Mutational analysis of a nanobody designed against a YlxR family protein

The target is a YlxR family protein from Poribacteria bacterium.

Target sequence (possibly a single domain of the protein): MQKTKTPIRTCIGCRSKFPQKTLIRFVCNAGQILEIEGSKKLPGRSAYLCHSKSCIDNAFKTPKRINALLQVQLSKSAISEFQQTLIEKENHR

Starting nanobody (both chains are numbered sequentially): EVQLVESGGGLVQTGDSLRLSCAASGSISSSAQMAWFRQAPGKQRELVARVTGDLSTLYADFAKVRFTISRDTAKQTVYLQMSSLRPEDTAVYYCAVIDEDDAYWGQGTQVTVSS

The predicted pose of the binder on its target:
Amino acid sequence: MQKTKTPIRTCIGCRSKFPQKTLIRFVCNAGQILEIEGSKKLPGRSAYLCHSKSCIDNAFKTPKRINALLQVQLSKSAISEFQQTLIEKENHR
Amino acid sequence: EVQLVESGGGLVQTGDSLRLSCAASGSISSSAQMAWFRQAPGKQRELVARVTGDLSTLYADFAKVRFTISRDTAKQTVYLQMSSLRPEDTAVYYCAVIDEDDAYWGQGTQVTVSS
């Protein structure tokens, strides 16, 4: 039995709370590019998603919501490109 | 503290069914979620399904058709009924209780699906 010490975060797709280590974390960097966190911690305002195509698709149904959550102003095409990047990464997991 | 005891894993063949059980000892909040995660070798631990205190369910895409999560609140027990098992379902399955700021994990139970 173990109690994890990782923070609990909310998936923006399904709105459920899970340990951060079980979620995808992404940020918008200083260059206004959405970036998925890998092994290296990324600074900045972040959002979290389950490793799930349905959660990714649900989160990205409304691109303006992504901008609001991260407090940025990204184009619809930039957001759509990032959604595709997330899906491709999940397919090769 | 909360302790979780998993059971029901084993070696089965493609197409078989298995039912996993996990009982929580100790007091858990009425709002706590109970969940199943799985981890295959070399992969990240991923959600299979979760059920809230008010019995709302959520399934990973791969589980929506073939797996059913359920909960007996009085026994503080969560179940995972797995049907039509495939070799890619081979993993250690972990029970979790997720409360506000804390997560508790069981030791895991191995499920191995042979072709």

All structures and effects on binding described here are computational predictions rather than measurements.

Trial 1. The mutation D99->G removes an acidic CDR3 side chain from a position that only grazes target I8. Were the starting design to take on this mutation, the predicted result would be improved binding. G99 also just grazes I8, so contacts do not explain the gain; glycine may let the loop adopt a more suitable backbone shape. The variant becomes the baseline, the best design so far, on which the next trial is built.

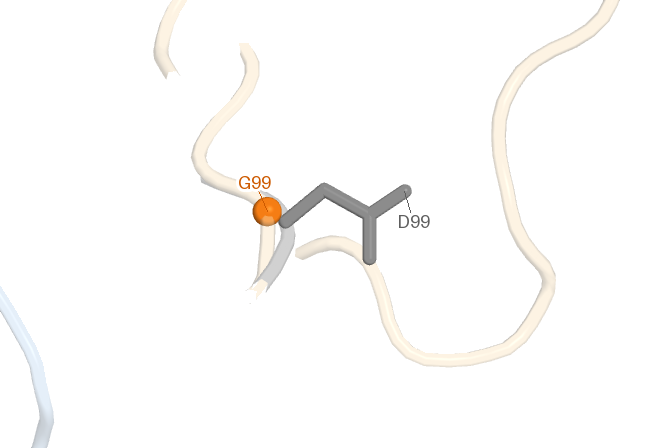
D99->G, with the old side chain in gray and the new residue in orange; no target residue (blue in the close-ups) is near enough to be drawn. Each close-up shows one of several predicted models, with close polar atoms joined by dashes; a bond that most other predictions lack is treated as absent in the text.

Trial 2. G99->A, A103->P and Y104->F are combined in CDR3. G99 grazes target I8, A103 forms a backbone hydrogen bond with target T4, and Y104 rests against target K3. Per the model, binding moves sharply downward, and the variant cannot be placed reliably on the target. Proline has no amide hydrogen and could disrupt the pairing with T4, although no single mutation can be blamed. The baseline is kept.

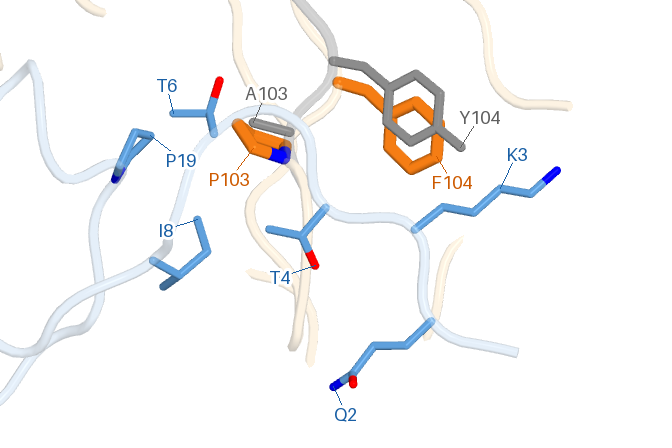
A103->P and Y104->F, with target Q2, K3, T4, T6, I8 and P19.

Trial 3. L58->K replaces a CDR2 leucine that lies against target C14 and F18. In a word, the predicted outcome is better. K58 keeps both contacts and also reaches target C50, while binder D61 loses hydrogen bonds to target S52 and S54. The long hydrocarbon stem of lysine probably substitutes for leucine, with its charged tip remaining accessible to water. K58 joins the baseline.

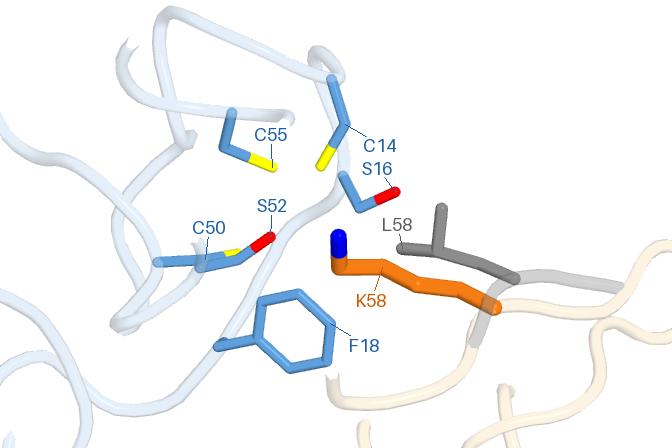
L58->K, with target C14, S16, F18, C50, S52 and C55.

Trial 4. G99->D, A103->M and Y104->S alter CDR3 positions that now touch the target only lightly: G99 at I8, A103 at Q2, K3, T4, I8 and P19, and Y104 at Q2 and K3. Adopting them would bring a large predicted loss of binding. No dependable binding geometry emerges. Restoring aspartate undoes the gain of trial 1 and plausibly contributes, but the other mutations may also matter. The baseline stands.

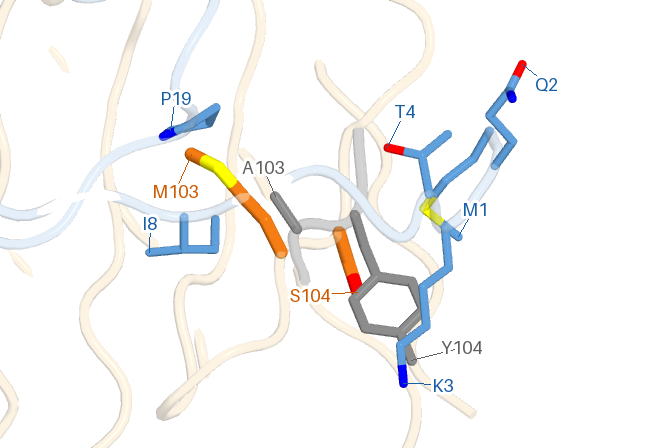
A103->M and Y104->S, with target M1, Q2, K3, T4, I8 and P19.

Trial 5. Y104->T exchanges a CDR3 aromatic ring, in glancing contact with target Q2 and K3, for a short, branched side chain. Modelled binding falls steeply relative to the baseline. The complex has no well-defined arrangement, which the loss of such light contacts does not explain. In this background, the tyrosine may help steady a loosely attached loop. Y104 is retained.

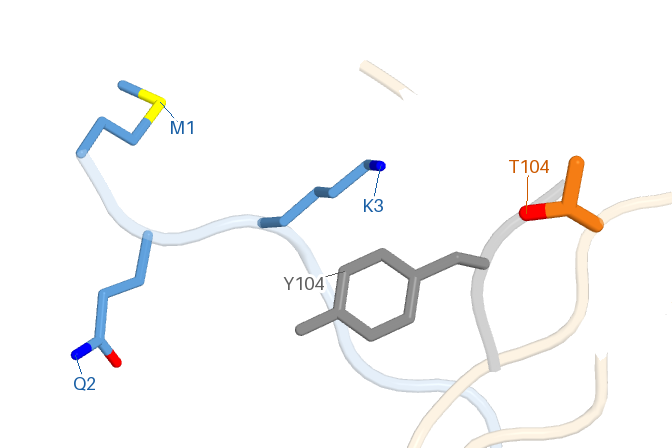
Y104->T, with target M1, Q2 and K3.

Trial 6. I98->L, D101->N and D102->K together reshape one CDR3 side chain and remove two negative charges. I98 packs against target F18 and P19, while both aspartates brush target I8. The prediction, in short, is much worse, and the model finds no convincing placement. A more positive loop may be unwelcome beside the lysine-rich N-terminus of the target, or leucine may fit less well; the trial cannot separate these effects. None of the mutations is kept.

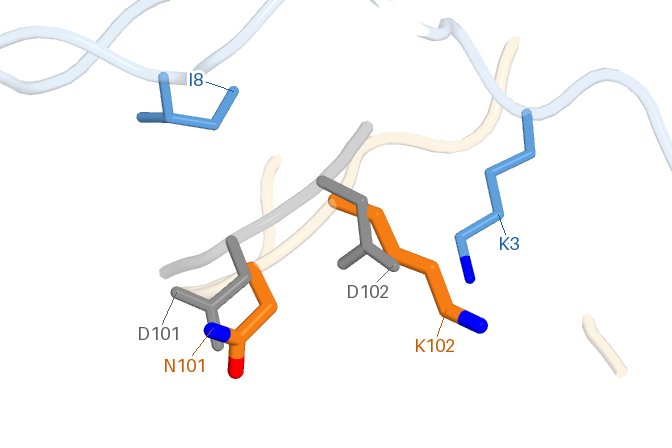
D102->K and D101->N, laid onto the pose of the earlier design, with target K3 and I8.

Trial 7. D54->S changes a CDR2 residue that has no persistent contact with the target. With this mutation, the expected result would be essentially no change in binding. The serine makes no lasting contact either, suggesting that the position lies outside the interface. The baseline keeps D54.

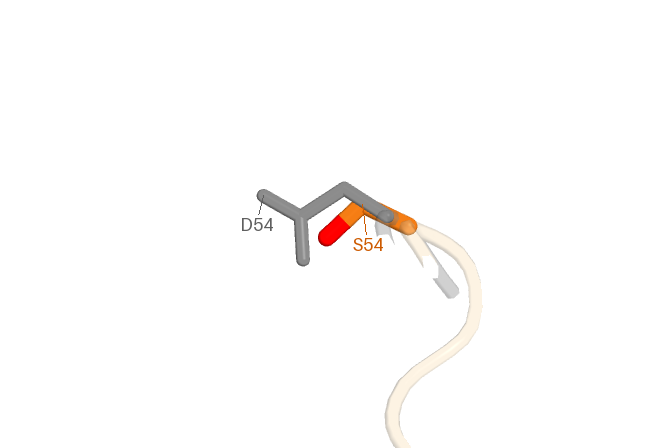
D54->S, with no target residue near enough to be drawn.

Trial 8. K58->G removes the CDR2 side chain that covers target C14, F18 and C50. According to the model, binding drops far below the baseline. G58 has no steady contact with the target. Binder D61 regains a hydrogen bond to target S54 and binder I98 meets target I8, but these apparently cannot compensate for uncovering the hydrophobic patch. K58 stays.

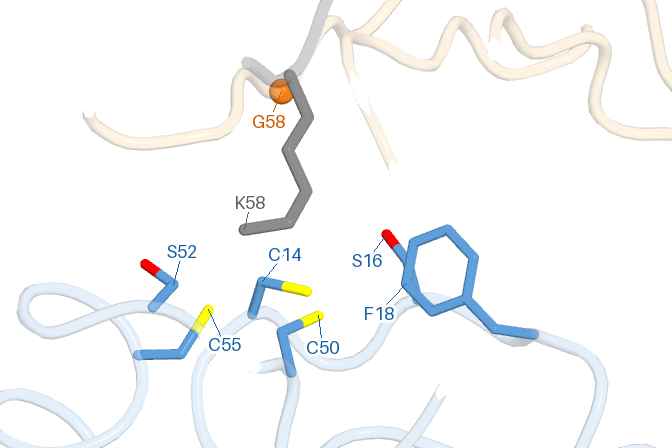
K58->G, with target C14, S16, F18, C50, S52 and C55.

Trial 9. R50->S in CDR2 is combined with D102->Y and A103->V in CDR3. R50 hydrogen-bonds to target S16 and lies against F18. D102 skims target I8, and A103 skims target Q2, K3, T4, I8 and P19. The computed outcome is, in a word, better. S50 gives up the S16 bond but still meets F18, Y102 rests on K3, and V103 pairs with the T4 backbone while contacting P19. Elsewhere, binder Q3 gains contact with target M1, binder I98 with target I8, and binder D61 bonds to target S52. Valine and tyrosine both suit extended backbones and may secure CDR3 along the N-terminal strand of the target, though individual contributions are unresolved. All three mutations enter the baseline.

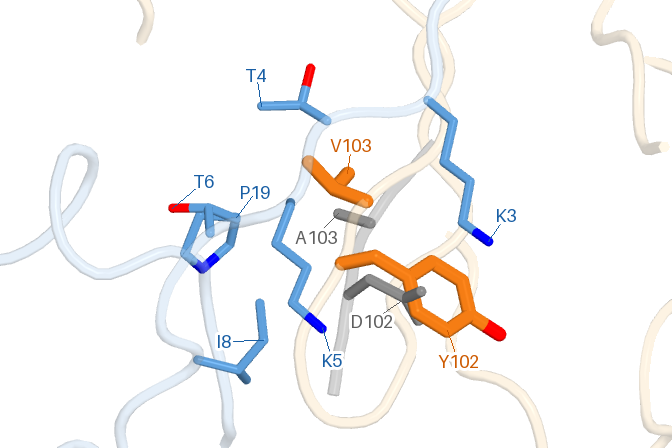
A103->V and D102->Y, with target K3, T4, K5, T6, I8 and P19.

Trial 10. S31->T adds a methyl group to a CDR1 residue with no stable target contact. Were it adopted, predicted binding would stay about the same. T31 likewise makes no stable contact, so the methyl probably has nothing on the target to engage. The baseline is unchanged.

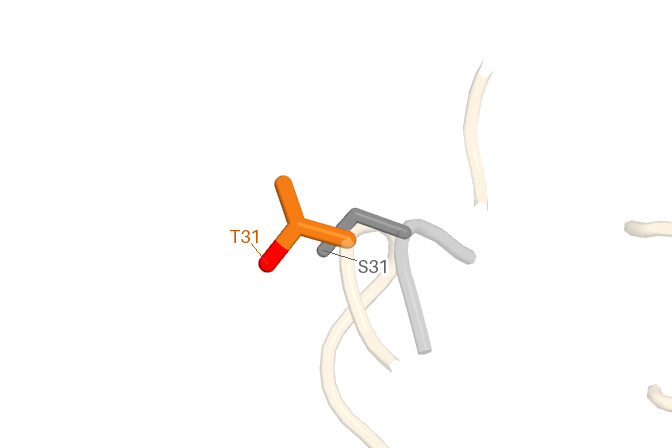
S31->T, with no target residue within drawing range.

Trial 11. G99->S, V103->I and Y104->V are introduced in CDR3. G99 grazes target I8, V103 bonds to the target T4 backbone and contacts P19, and Y104 leans on target K3. Per the model, binding moves downward. The new residues preserve all these contacts, and V104 adds one with target M1, so the contacts offer no explanation. Reduced flexibility at 99 or extra bulk at 103 are possibilities, neither isolated here. The mutations are discarded.

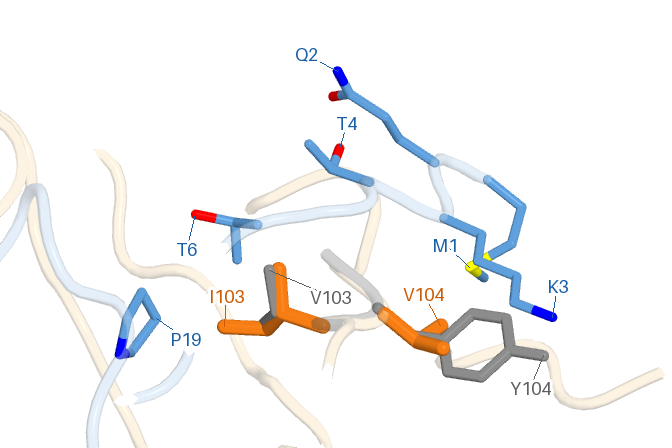
V103->I and Y104->V, with target M1, Q2, K3, T4, T6 and P19.

Trial 12. Y104->T is applied to the present baseline, in which the tyrosine lies against target K3. The predicted effect can be summed up as neutral. T104 only brushes target Q2 and K3, while binder V103 gains a contact with target T6. The contrast with trial 5 suggests that the mutations of trial 9 make the interface less dependent on this tyrosine. With no clear gain, Y104 remains.

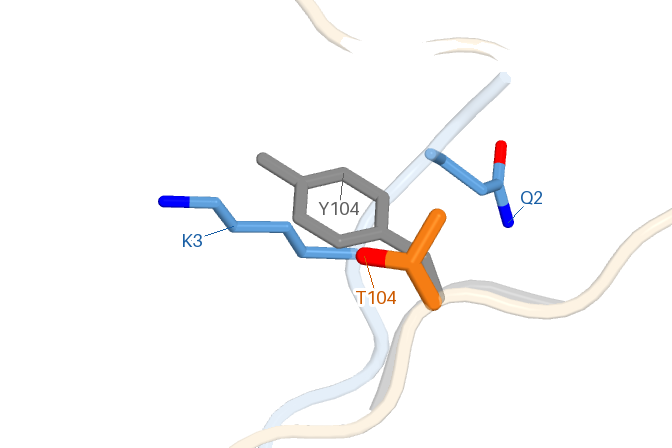
Y104->T, with target Q2 and K3.

Trial 13. K58->L, G99->D and V103->A restore three starting residues. K58 contacts target C14 and F18, G99 grazes target I8, and V103 engages target T4 and P19. Taking them on would cause a large loss of predicted binding. L58 keeps both contacts, but D99 has no steady partner, and A103 bonds to T4 without packing against P19. Binder D101 loses its backbone hydrogen bond with target T6, although binder F37 and Y102 gain contacts with target F18 and K5, respectively. A less securely seated CDR3 may account for part of the decline. The baseline is retained.

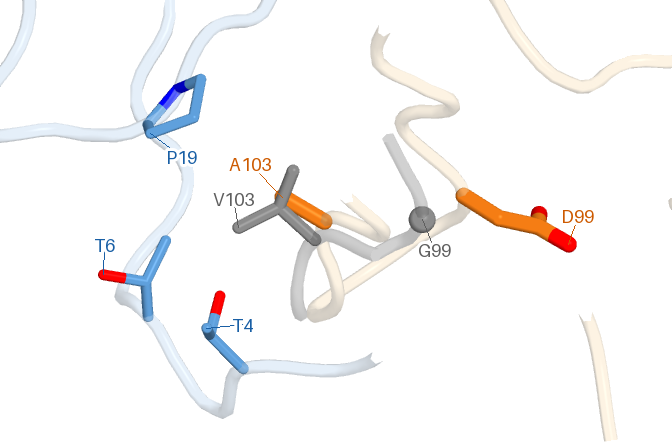
V103->A and G99->D, with target T4, T6 and P19.

Trial 14. K58->S shortens the CDR2 side chain lying on target C14 and F18. Relative to the baseline, modelled binding declines. S58 makes only marginal contact with target C14 and S16, and is probably too short and polar to cover F18. The mutation is not carried forward.

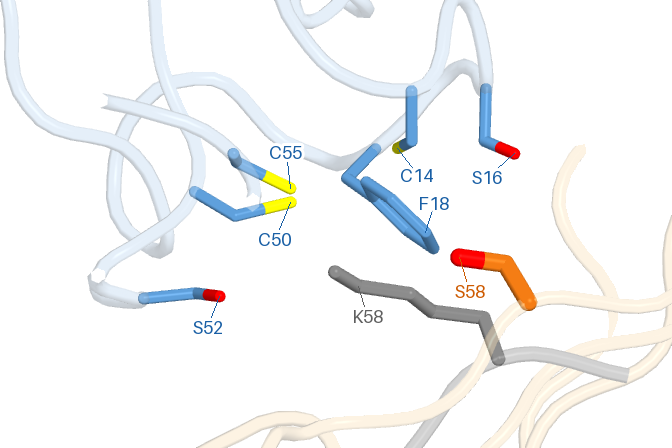
K58->S, with target C14, S16, F18, C50, S52 and C55.

Trial 15. V103->F places an aromatic ring at the CDR3 position that pairs with the target T4 backbone and contacts P19. In brief, the prediction is much worse. F103 keeps the backbone bond and packs against target T4, I8 and P19, but binder D101 loses its backbone bond with target T6. The ring may wedge the neighboring backbones apart, costing more than the extra packing provides. V103 stays.

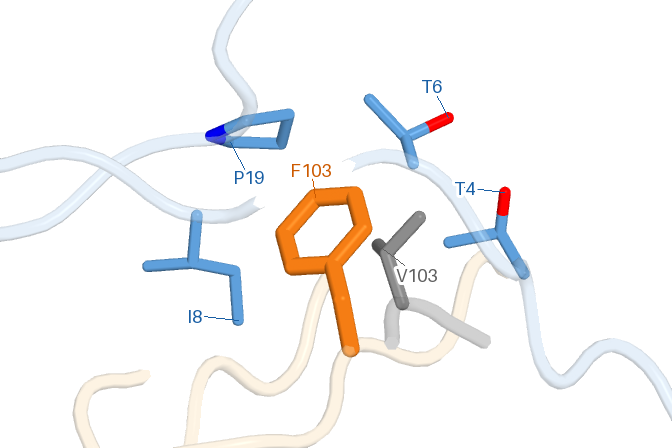
V103->F, with target T4, T6, I8 and P19.

Trial 16. K58->L, on its own, returns leucine to the CDR2 site against target C14 and F18. The computed result of this exchange would be weaker binding. L58 touches the same two residues, so contacts alone do not account for the difference. Together with trial 3, the result suggests that the greater reach or charged tip of lysine adds something beyond hydrophobic packing. The baseline keeps K58.

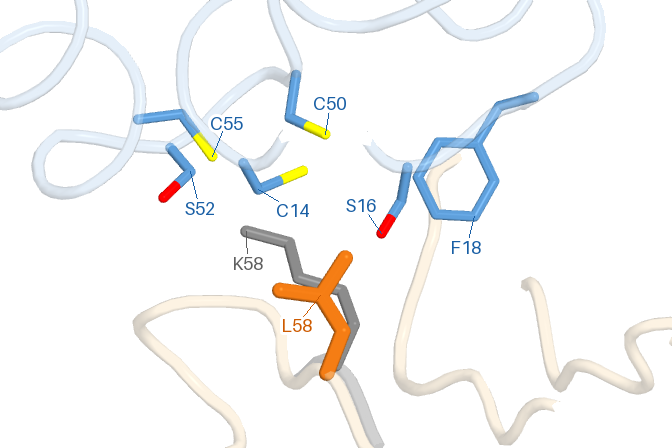
K58->L, with target C14, S16, F18, C50, S52 and C55.

The best design overall is that of trial 9, carrying R50->S, L58->K, D99->G, D102->Y and A103->V. It is predicted to bind far better than the starting nanobody, with moderate confidence in the modelled interface.

Final nanobody: EVQLVESGGGLVQTGDSLRLSCAASGSISSSAQMAWFRQAPGKQRELVASVTGDLSTKYADFAKVRFTISRDTAKQTVYLQMSSLRPEDTAVYYCAVIGEDYVYWGQGTQVTVSS

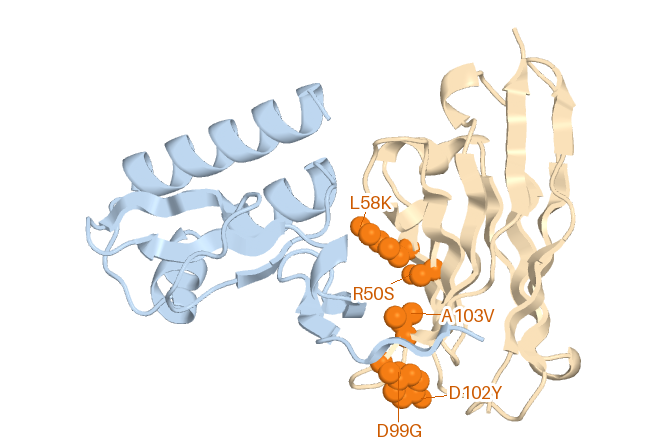
The final complex, with the target in pale blue, the binder in pale orange and the side chains that differ from the start as orange spheres.

The predictions favor a binder that engages two regions of this target. The first is the N-terminal strand and adjoining loop, where binder W105, V103 and D101 form backbone hydrogen bonds with target Q2, T4 and T6. D101 also forms a salt bridge with target K5, and binder Y102 and Y104 rest on target K3. Position 103 appears to need a compact hydrophobic side chain, such as valine, that reaches target P19 without disturbing this pairing. Glycine is preferred over aspartate at 99.

The second region centers on target F18, which is covered by binder L47, S50, K58 and I98. At 58, the predictions favor a long side chain with a polar tip, since lysine outperforms leucine, serine and glycine. Framework contacts, untested by mutation, include binder E46 with target R93, binder D61 with target S52 and K53, and binder K64 with target S54.

The models argue against a bulky ring at 103, a short residue at 58 and, more tentatively, proline at 103 or added positive charge at 101 and 102. Position 104 tolerates threonine only in the later background, and the mutations tried at 31 and 54 offer no predicted benefit.